Client: The target is a disulfide oxidoreductase, with this sequence: MAKSIMFTIYGAKQKCASCVHLPSALDTKEWLEAALIRKFPQAPLEFHYVDIDEPQSSDEKQRLAAAILNEEYFYPLVVLNGEVVAEGNPNLKMIAEKVEAILA

The starting minibinder is: SEAARQALLAQYQRFGRLFVRIIAGSKMQLEDIKRELREAIRRGDSRGEIEKLRRLVRKMEKIIANYKEQKAINQEFVEEIAN

In silico complex, binder last:
């Protein structure tokens, strides 16, 4: 059985002046991709982006997008195999430990 | 290849500049939350509302600490790539 390691990064387009200093979800995704591919070049990593302002095709995505819109989370939100693991840029040491546990 | 190495270096240097902006913006957001908490206490808002705001302050403080740590790690990568 293949061990899938799927990261989903939730975010929104930044349209307010007070939001100009925050990273886009795409910046967070790019950073996480670069960091984890370097550390785990052989791991089956997948990275996906969800725009919380778009219609959602699954109940999980709809629930998390709604939670962000209801200010239950700071964004961008990072989800690993269905588990929220970061609000904003993830802690790389903690994320790496989670990846290692999946691969074990 | 040298071209791949220079592209990677430029990418991580860009991340470094982004972390500077993120930390600054997050500190501004933290000060906004702290202001809201102070006003909630002054108004005599419910204990539940005040506790919610205290949790948000603590959460943002942890988020900022994490950004600072990731900025430092990013700088280590920049130095490693440059060597």
């Amino acid at each position: 059985m293949a061990k899938s390691i799927m990261f989903t990064i939730y975010g929104a387009k930044q349209k307010c002046a007070s939001c100009v200093h925050l990273p886009s979800a795409l910046d967070t995704k790019e950073w996480l991709e670069a960091a984890l591919i370097r550390k785990f070049p052989q791991a089956p990593l997948e990275f996906h982006y969800v725009d919380i302002d778009e219609p959602q095709s699954s109940d999980e995505k709809q629930r998390l997008a709604a939670a962000i819109l209801n200010e239950e989370y700071f964004y961008p939100l990072v989800v690993l195999n269905g588990e929220v693991v970061a609000e904003g840029n993830p802690n790389l040491k903690m994320i790496a430990e989670k990846v290692e546990a999946i691969l074990a | 290849s040298e071209a791949a190495r220079q592209a990677l270096l430029a990418q991580y240097q860009r991340f470094g500049r982004l972390f500077v902006r993120i930390i600054a913006g997050s500190k501004m957001q933290l000060e906004d939350i702290k202001r809201e908490l102070r006003e909630a206490i002054r108004r005599g808002d419910s204990r539940g509302e005040i506790e919610k705001l205290r949790r948000l302050v603590r959460k943002m403080e942890k988020i900022i600490a994490n950004y600072k740590e990731q900025k430092a790690i990013n700088q280590e990568f920049v130095e490693e790539i440059a060597n």

Consultant: None of these binders has been made or tested, so every structure and every effect on binding is a prediction.

Client: The first trial is I33->R, in the binder's first helix, where the isoleucine rests against target F74. What happens?

Consultant: Predicted affinity is lower, and the starting design stays. The variant has no reliable bound arrangement from which to read new contacts. The likely problem is that a long, charged side chain replaces a compact hydrophobic partner for the target's aromatic ring.

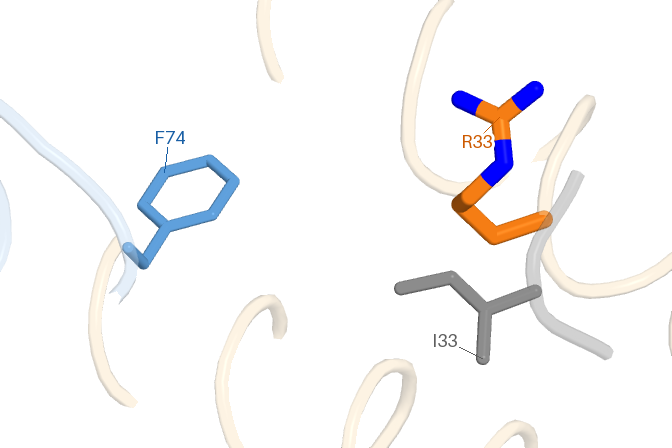
I33->R beside target F74, with the old side chain in gray, the new one in orange and target residues in blue. Only one of the repeated predictions is pictured each time, with dashes for its possible hydrogen bonds; some don't hold up in repeat predictions, and the text doesn't count them.

Client: What about Q70->D in the second helix? The glutamine lies against target W31.

Consultant: That is a better predicted binder, and it becomes the best design so far. D70 still touches W31 and adds hydrogen bonds to target N89 and the backbone of target L92. Elsewhere, binder I81 meets target R38. L92 sits at the start of a helix, where exposed backbone NH groups often welcome a short, negatively charged side chain, which may explain the gain.

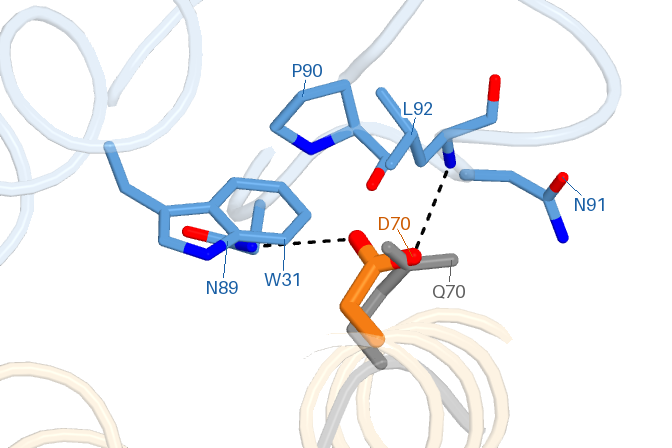
Q70->D with target W31, N89, P90, N91 and L92.

Client: In the first helix, binder Y12 touches target A34 and hydrogen-bonds to its backbone. How does Y12->F fare?

Consultant: Predicted affinity is about the same, so Y12 stays. Phenylalanine lacks the hydroxyl for that bond but lies against target A34 and A35. Either the bond contributes little or the extra nonpolar contact makes up for it.

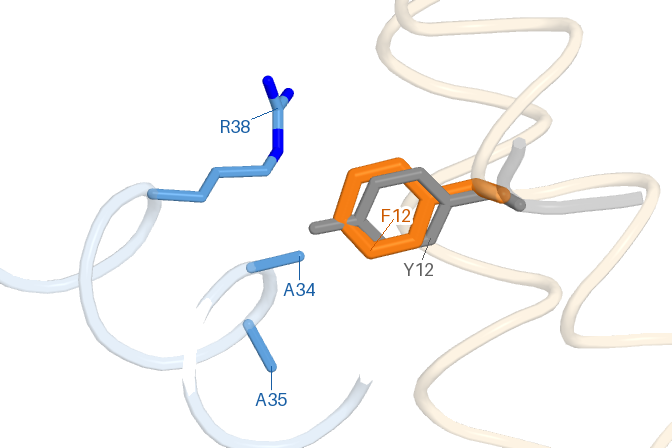
Y12->F with target A34, A35 and R38.

Client: Binder E69, in the second helix, hydrogen-bonds to target N91. What does E69->Q do?

Consultant: It leaves predicted affinity essentially unchanged and is not kept. Glutamine also bonds to N91, which suggests that this contact has no need of a negative charge.

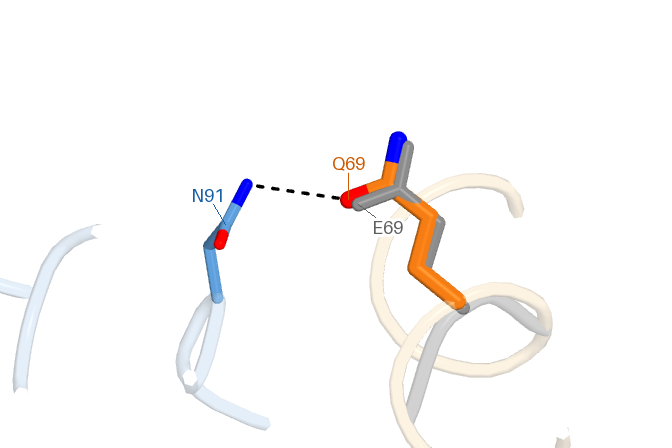
E69->Q beside target N91.

Client: Next is D70->L. The aspartate touches target W31 and bonds to target N89 and the L92 backbone.

Consultant: This is a far poorer predicted binder, so D70 remains. No dependable placement on the target emerges. Leucine branches much as aspartate does, but its side chain cannot form hydrogen bonds, so it probably leaves the target's polar groups without a partner.

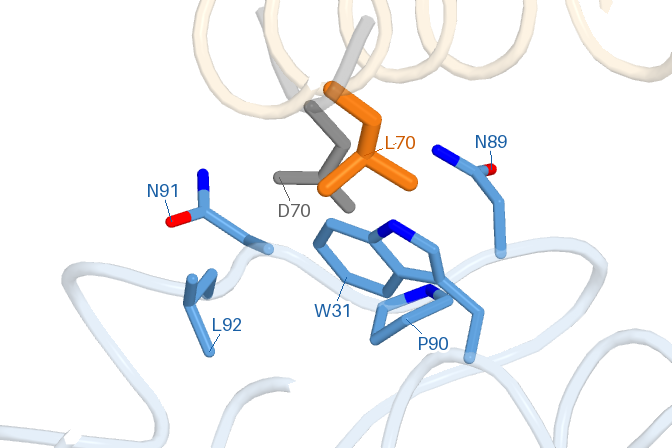
D70->L with target W31, N89, P90, N91 and L92.

Client: What about F19->K/I63->R? F19, in the first helix, contacts target W31, while I63, in the second, sits against target F74 and E87.

Consultant: Predicted affinity is much lower, and neither edit is carried forward. The bound structure is too uncertain to describe. Putting charges at two hydrophobic contact positions plausibly disrupts the fit against the target's aromatic rings, though this trial cannot divide the blame.

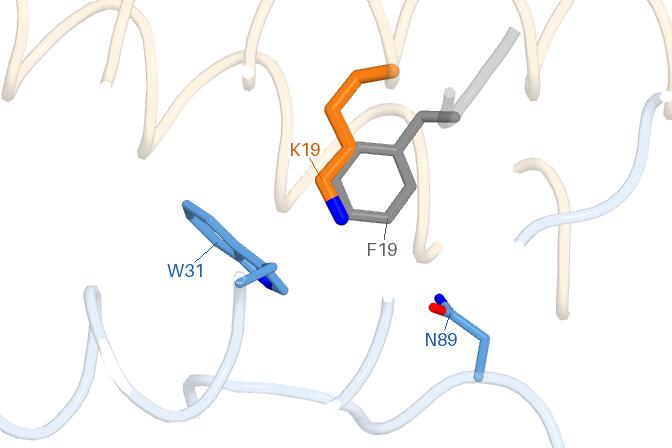
F19->K with target W31 and N89.

Client: Then comes E69->H/I73->Y, both in the second helix. E69 bonds to target N91, and I73 touches target L92.

Consultant: The pair makes a comparable predicted binder and is set aside. H69 touches N91 without the hydrogen bond, while Y73 keeps the L92 contact and both touches and bonds to target K39. Meanwhile, binder N66 loses its bond to N91, and binder D70 its bond to target N89. The gains and losses may simply cancel.

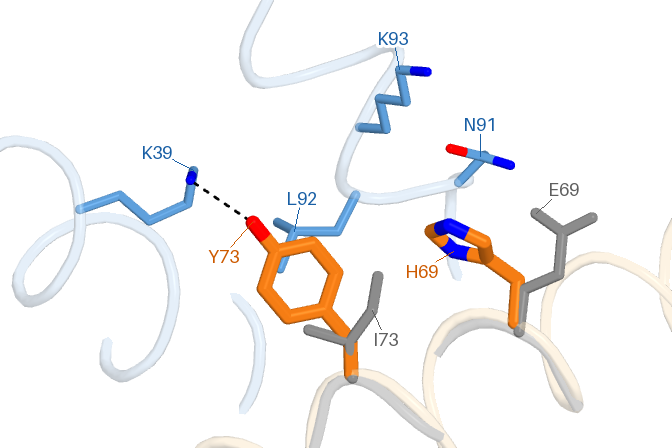
E69->H/I73->Y with target K39, N91, L92 and K93.

Client: Binder Y67, also in the second helix, leans on N89 in a target loop. How does Y67->V turn out?

Consultant: Predicted affinity is much higher, making this the best design so far, with V67 joining D70. Valine still touches N89, and contacts appear elsewhere: binder L18 with target P23, binder I63 with target G88, and binder D70 with target N91. A reasonable inference is that tyrosine is too bulky here, and a small side chain lets the neighboring surfaces settle together.

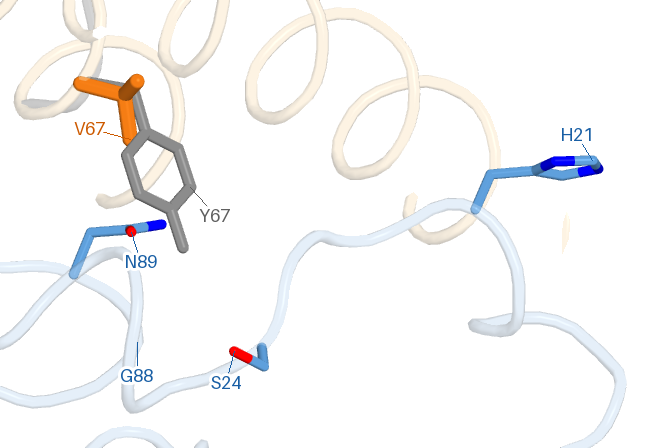
Y67->V with target H21, S24, G88 and N89.

Client: In that design, binder D70 touches target W31 and N91 and bonds to the target's L92 backbone. What follows from D70->N?

Consultant: The result is a poorer predicted binder, and aspartate stays. Asparagine keeps the W31 contact and bonds to the backbones of target P90 and L92, but no longer touches N91. Binder E69 gains a bond to N91, while binder Y12 stops resting against target A34. Since the two side chains are nearly the same size and hydrogen bonding persists, the missing negative charge is the likeliest cause.

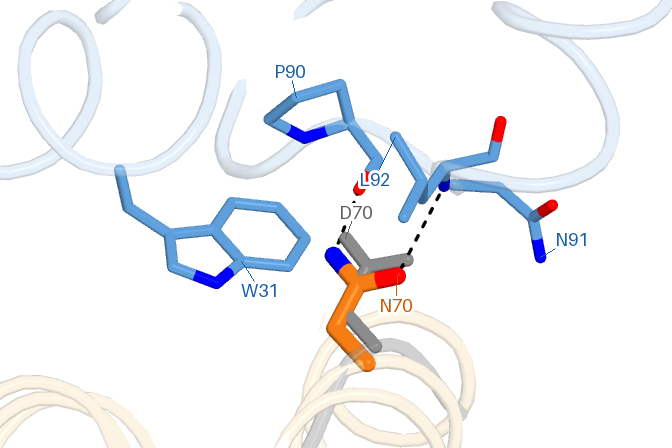
D70->N with target W31, P90, N91 and L92.

Client: Near the end of the second helix, binder E80 forms a salt bridge with target R38. What about E80->R?

Consultant: Predicted affinity is lower, so the edit is dropped. R80 finds no lasting partner. Binder E69 gains a bond to target N91, but binder Y12 and I73 no longer rest against target A34 and L92, respectively, and binder N74 loses its bond to target W31. Repulsion between the arginines may unsettle this end of the interface.

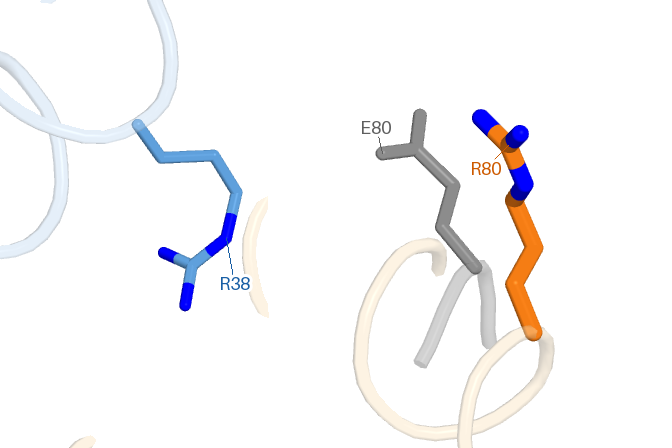
E80->R beside target R38.

Client: Binder F15, in the first helix, lies across E30, W31 and A34 on a target helix. How does F15->D compare?

Consultant: It gives a much poorer predicted binder, and F15 is retained. D15 touches W31 and forms a salt bridge with target R38, while binder Q11 bonds to R38 and binder L18 reaches W31. However, binder Y12 loses its hold on A34, and binder D70 its contact with target N91. The new polar interactions apparently cannot replace a broad ring covering this surface.

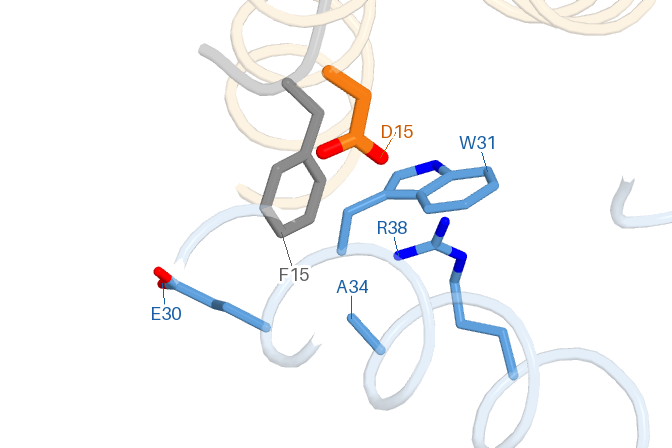
F15->D with target E30, W31, A34 and R38.

Client: One helical turn along, binder F19 contacts target W31. What does F19->E do?

Consultant: Predicted affinity is far lower, so F19 stays too. The variant has no trustworthy bound position. This edit isolates position 19 and suggests that W31 needs a nonpolar neighbor there, since a charged group is costly to remove from water. That also fits the earlier paired trial containing lysine.

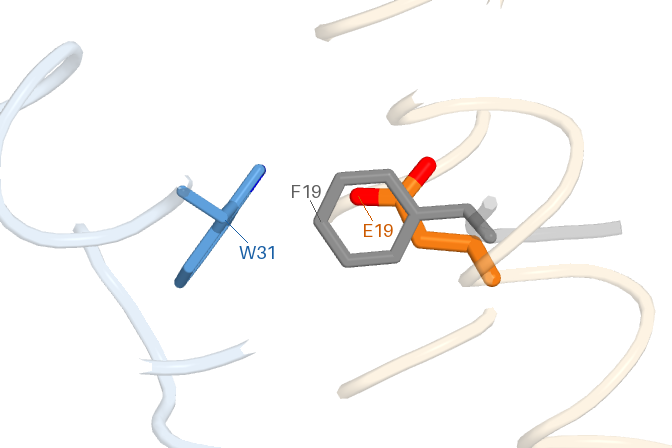
F19->E beside target W31.

Client: Binder E36, in the first helix, has no consistent contact with the target. What happens with E36->R?

Consultant: Predicted affinity is higher, and R36 joins the best design so far. The arginine forms a salt bridge with E71 in a target loop. Reversing the charge probably turns an unhelpful neighbor of that acidic residue into an attractive one, with enough length to reach it.

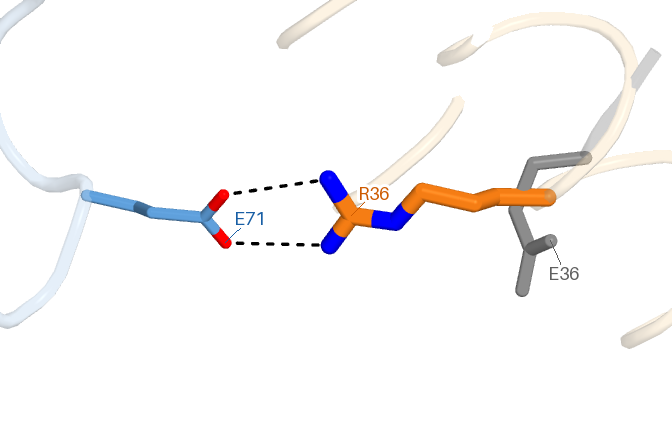
E36->R beside target E71.

Client: How about V67->L? The valine sits against target N89.

Consultant: That makes a far poorer predicted binder, and valine is kept. Leucine still touches N89, but binder R21 loses contact with target P23. Those contacts alone hardly explain so large a drop. With both leucine and tyrosine faring worse than valine, limited room beside the target loop is a plausible reading.

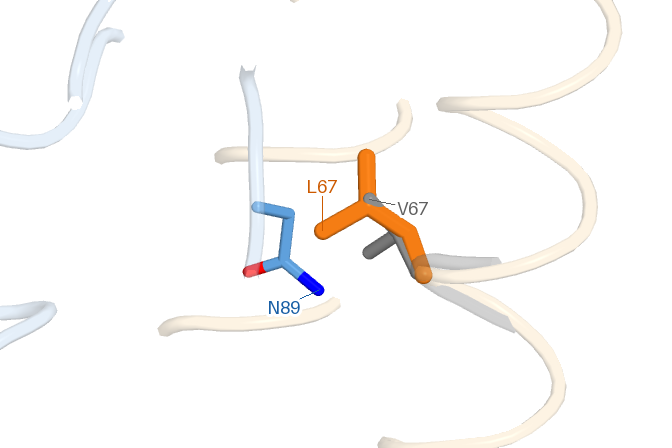
V67->L beside target N89.

Client: Next is I22->K/L56->M. I22, in the first helix, touches target P23, and L56, in the second, touches target F74.

Consultant: Together they give a better predicted binder, and both enter the best design so far. K22 lies along target P23 and N89 and hydrogen-bonds to target T28, N89 and the G88 backbone. M56 keeps the F74 contact and reaches target E71. Binder K52 also meets E71 and bonds to the backbone of target N70. Lysine seems to offer both a nonpolar stem and a bonding tip, while methionine adds flexible reach, but neither edit can be credited alone.

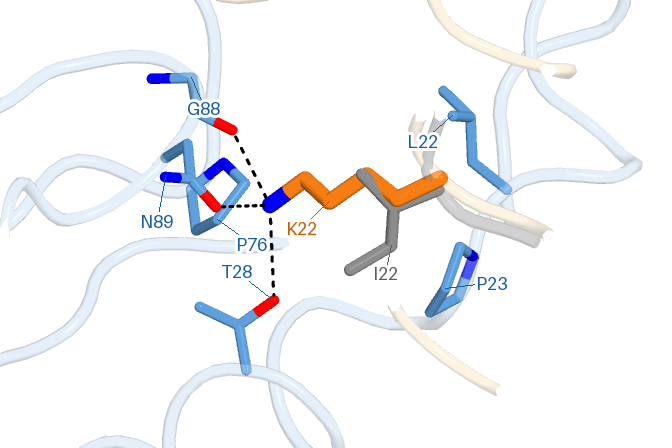
I22->K with target L22, P23, T28, P76, G88 and N89.

Client: What does F15->Y do? The phenylalanine covers target E30, W31 and A34.

Consultant: Predicted affinity holds about level, so the edit is not adopted. Tyrosine preserves those contacts and adds a hydrogen bond to E30. Taken with the aspartate result, this suggests that the ring matters most, while the added bond may only replace one with water.

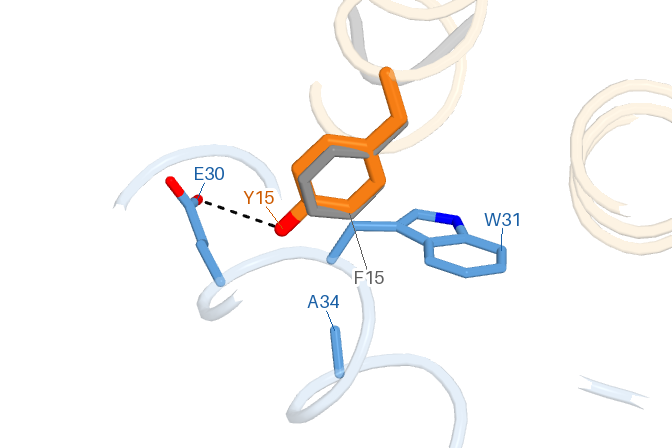
F15->Y with target E30, W31 and A34.

Client: And E80->D, where the glutamate has its salt bridge to target R38?

Consultant: It is a similar predicted binder, and E80 stays. The shorter aspartate only grazes R38, so the salt bridge appears dispensable. The earlier loss with arginine may therefore owe more to adding a positive charge than to breaking the bridge.

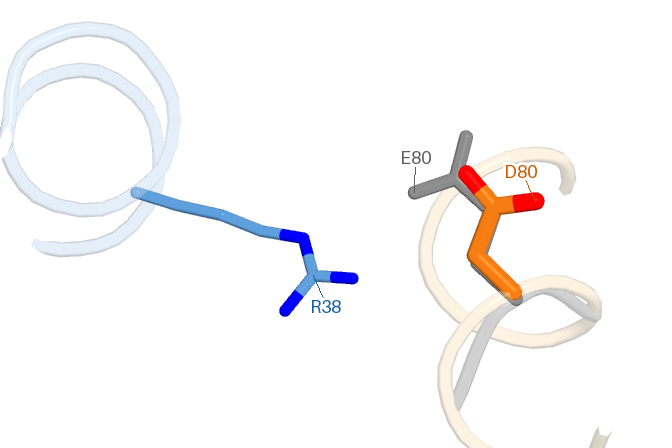
E80->D beside target R38.

Client: Binder K59, in the second helix, touches target F74 and E87, forms a salt bridge with E87 and bonds to the backbone of target E72. How does K59->N fare?

Consultant: There is no appreciable change in predicted affinity, and K59 remains. Asparagine keeps only the F74 contact, while binder D70 gains a bond to the backbone of target N91. The lysine's polar contacts may be worth little in competition with water, or the new bond may offset their loss.

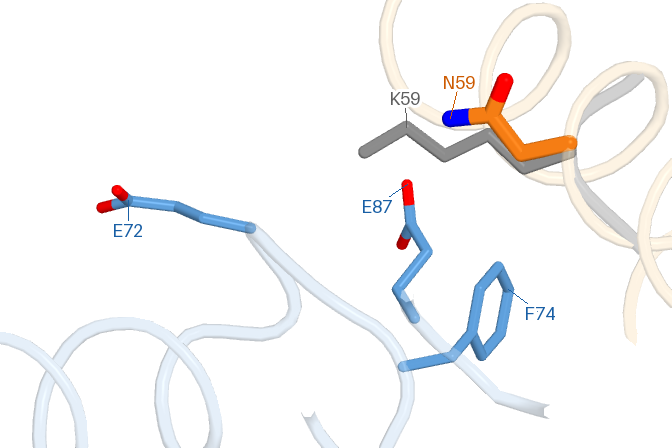
K59->N with target E72, F74 and E87.

Client: What about M28->S/K59->N? M28, in the first helix, rests against target H21, and K59 again contacts target E72, F74 and E87.

Consultant: Predicted affinity is about the same, and neither edit is kept. S28 just brushes target S18, and N59 touches F74. Binder Y12 and Q29 gain contacts with target A34 and C19, respectively, and binder D70 bonds to the backbone of target N91. Since K59->N alone is also neutral, the methionine's contact with H21 seems replaceable.

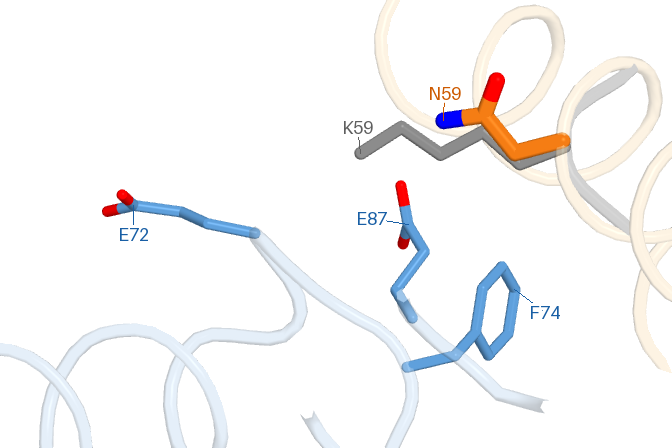
K59->N, from the paired trial, with target E72, F74 and E87.

Client: Which design is best overall?

Consultant: It carries I22->K/E36->R/L56->M/Y67->V/Q70->D and is a far better predicted binder than the start, with a confidently modelled interface. Its sequence is: SEAARQALLAQYQRFGRLFVRKIAGSKMQLEDIKRRLREAIRRGDSRGEIEKLRRMVRKMEKIIANVKEDKAINQEFVEEIAN

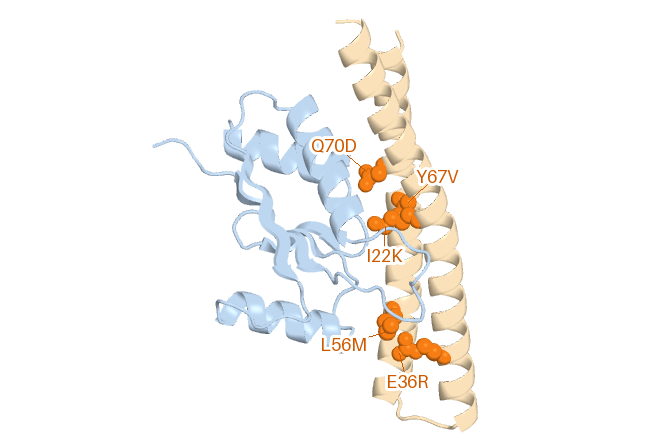
The whole final complex, with the target in pale blue, the binder in pale orange and the side chains that differ from the start as orange spheres.

Client: So what does this target want from a binder?

Consultant: The predictions favor hydrophobic cover for target W31 and F74. Around W31, that means an aromatic ring at binder position 15, either phenylalanine or tyrosine, and phenylalanine at 19. Around F74, binder I33, M56, M60 and I63 supply the nonpolar surface, though only I33 is varied on its own.

Beside the target stretch from G88 to L92, size and charge both appear to matter. Binder position 67 favors compact valine. Position 70 favors aspartate, which bonds to the backbone at the start of a target helix, over glutamine, asparagine and especially leucine.

The predictions also favor arginine at binder position 36, facing target E71, and lysine at 22 together with methionine at 56. Binder positions 12, 28, 59, 69 and 73 tolerate the replacements tried, and either acidic residue serves at 80.

The things to avoid in the binder are the charged replacements tried at 15, 19 and 33, larger side chains at 67, loss of the negative charge at 70, and a positive charge at 80, facing target R38. An added hydrogen bond or salt bridge does not by itself mean higher predicted affinity, particularly when it comes at the cost of hydrophobic cover.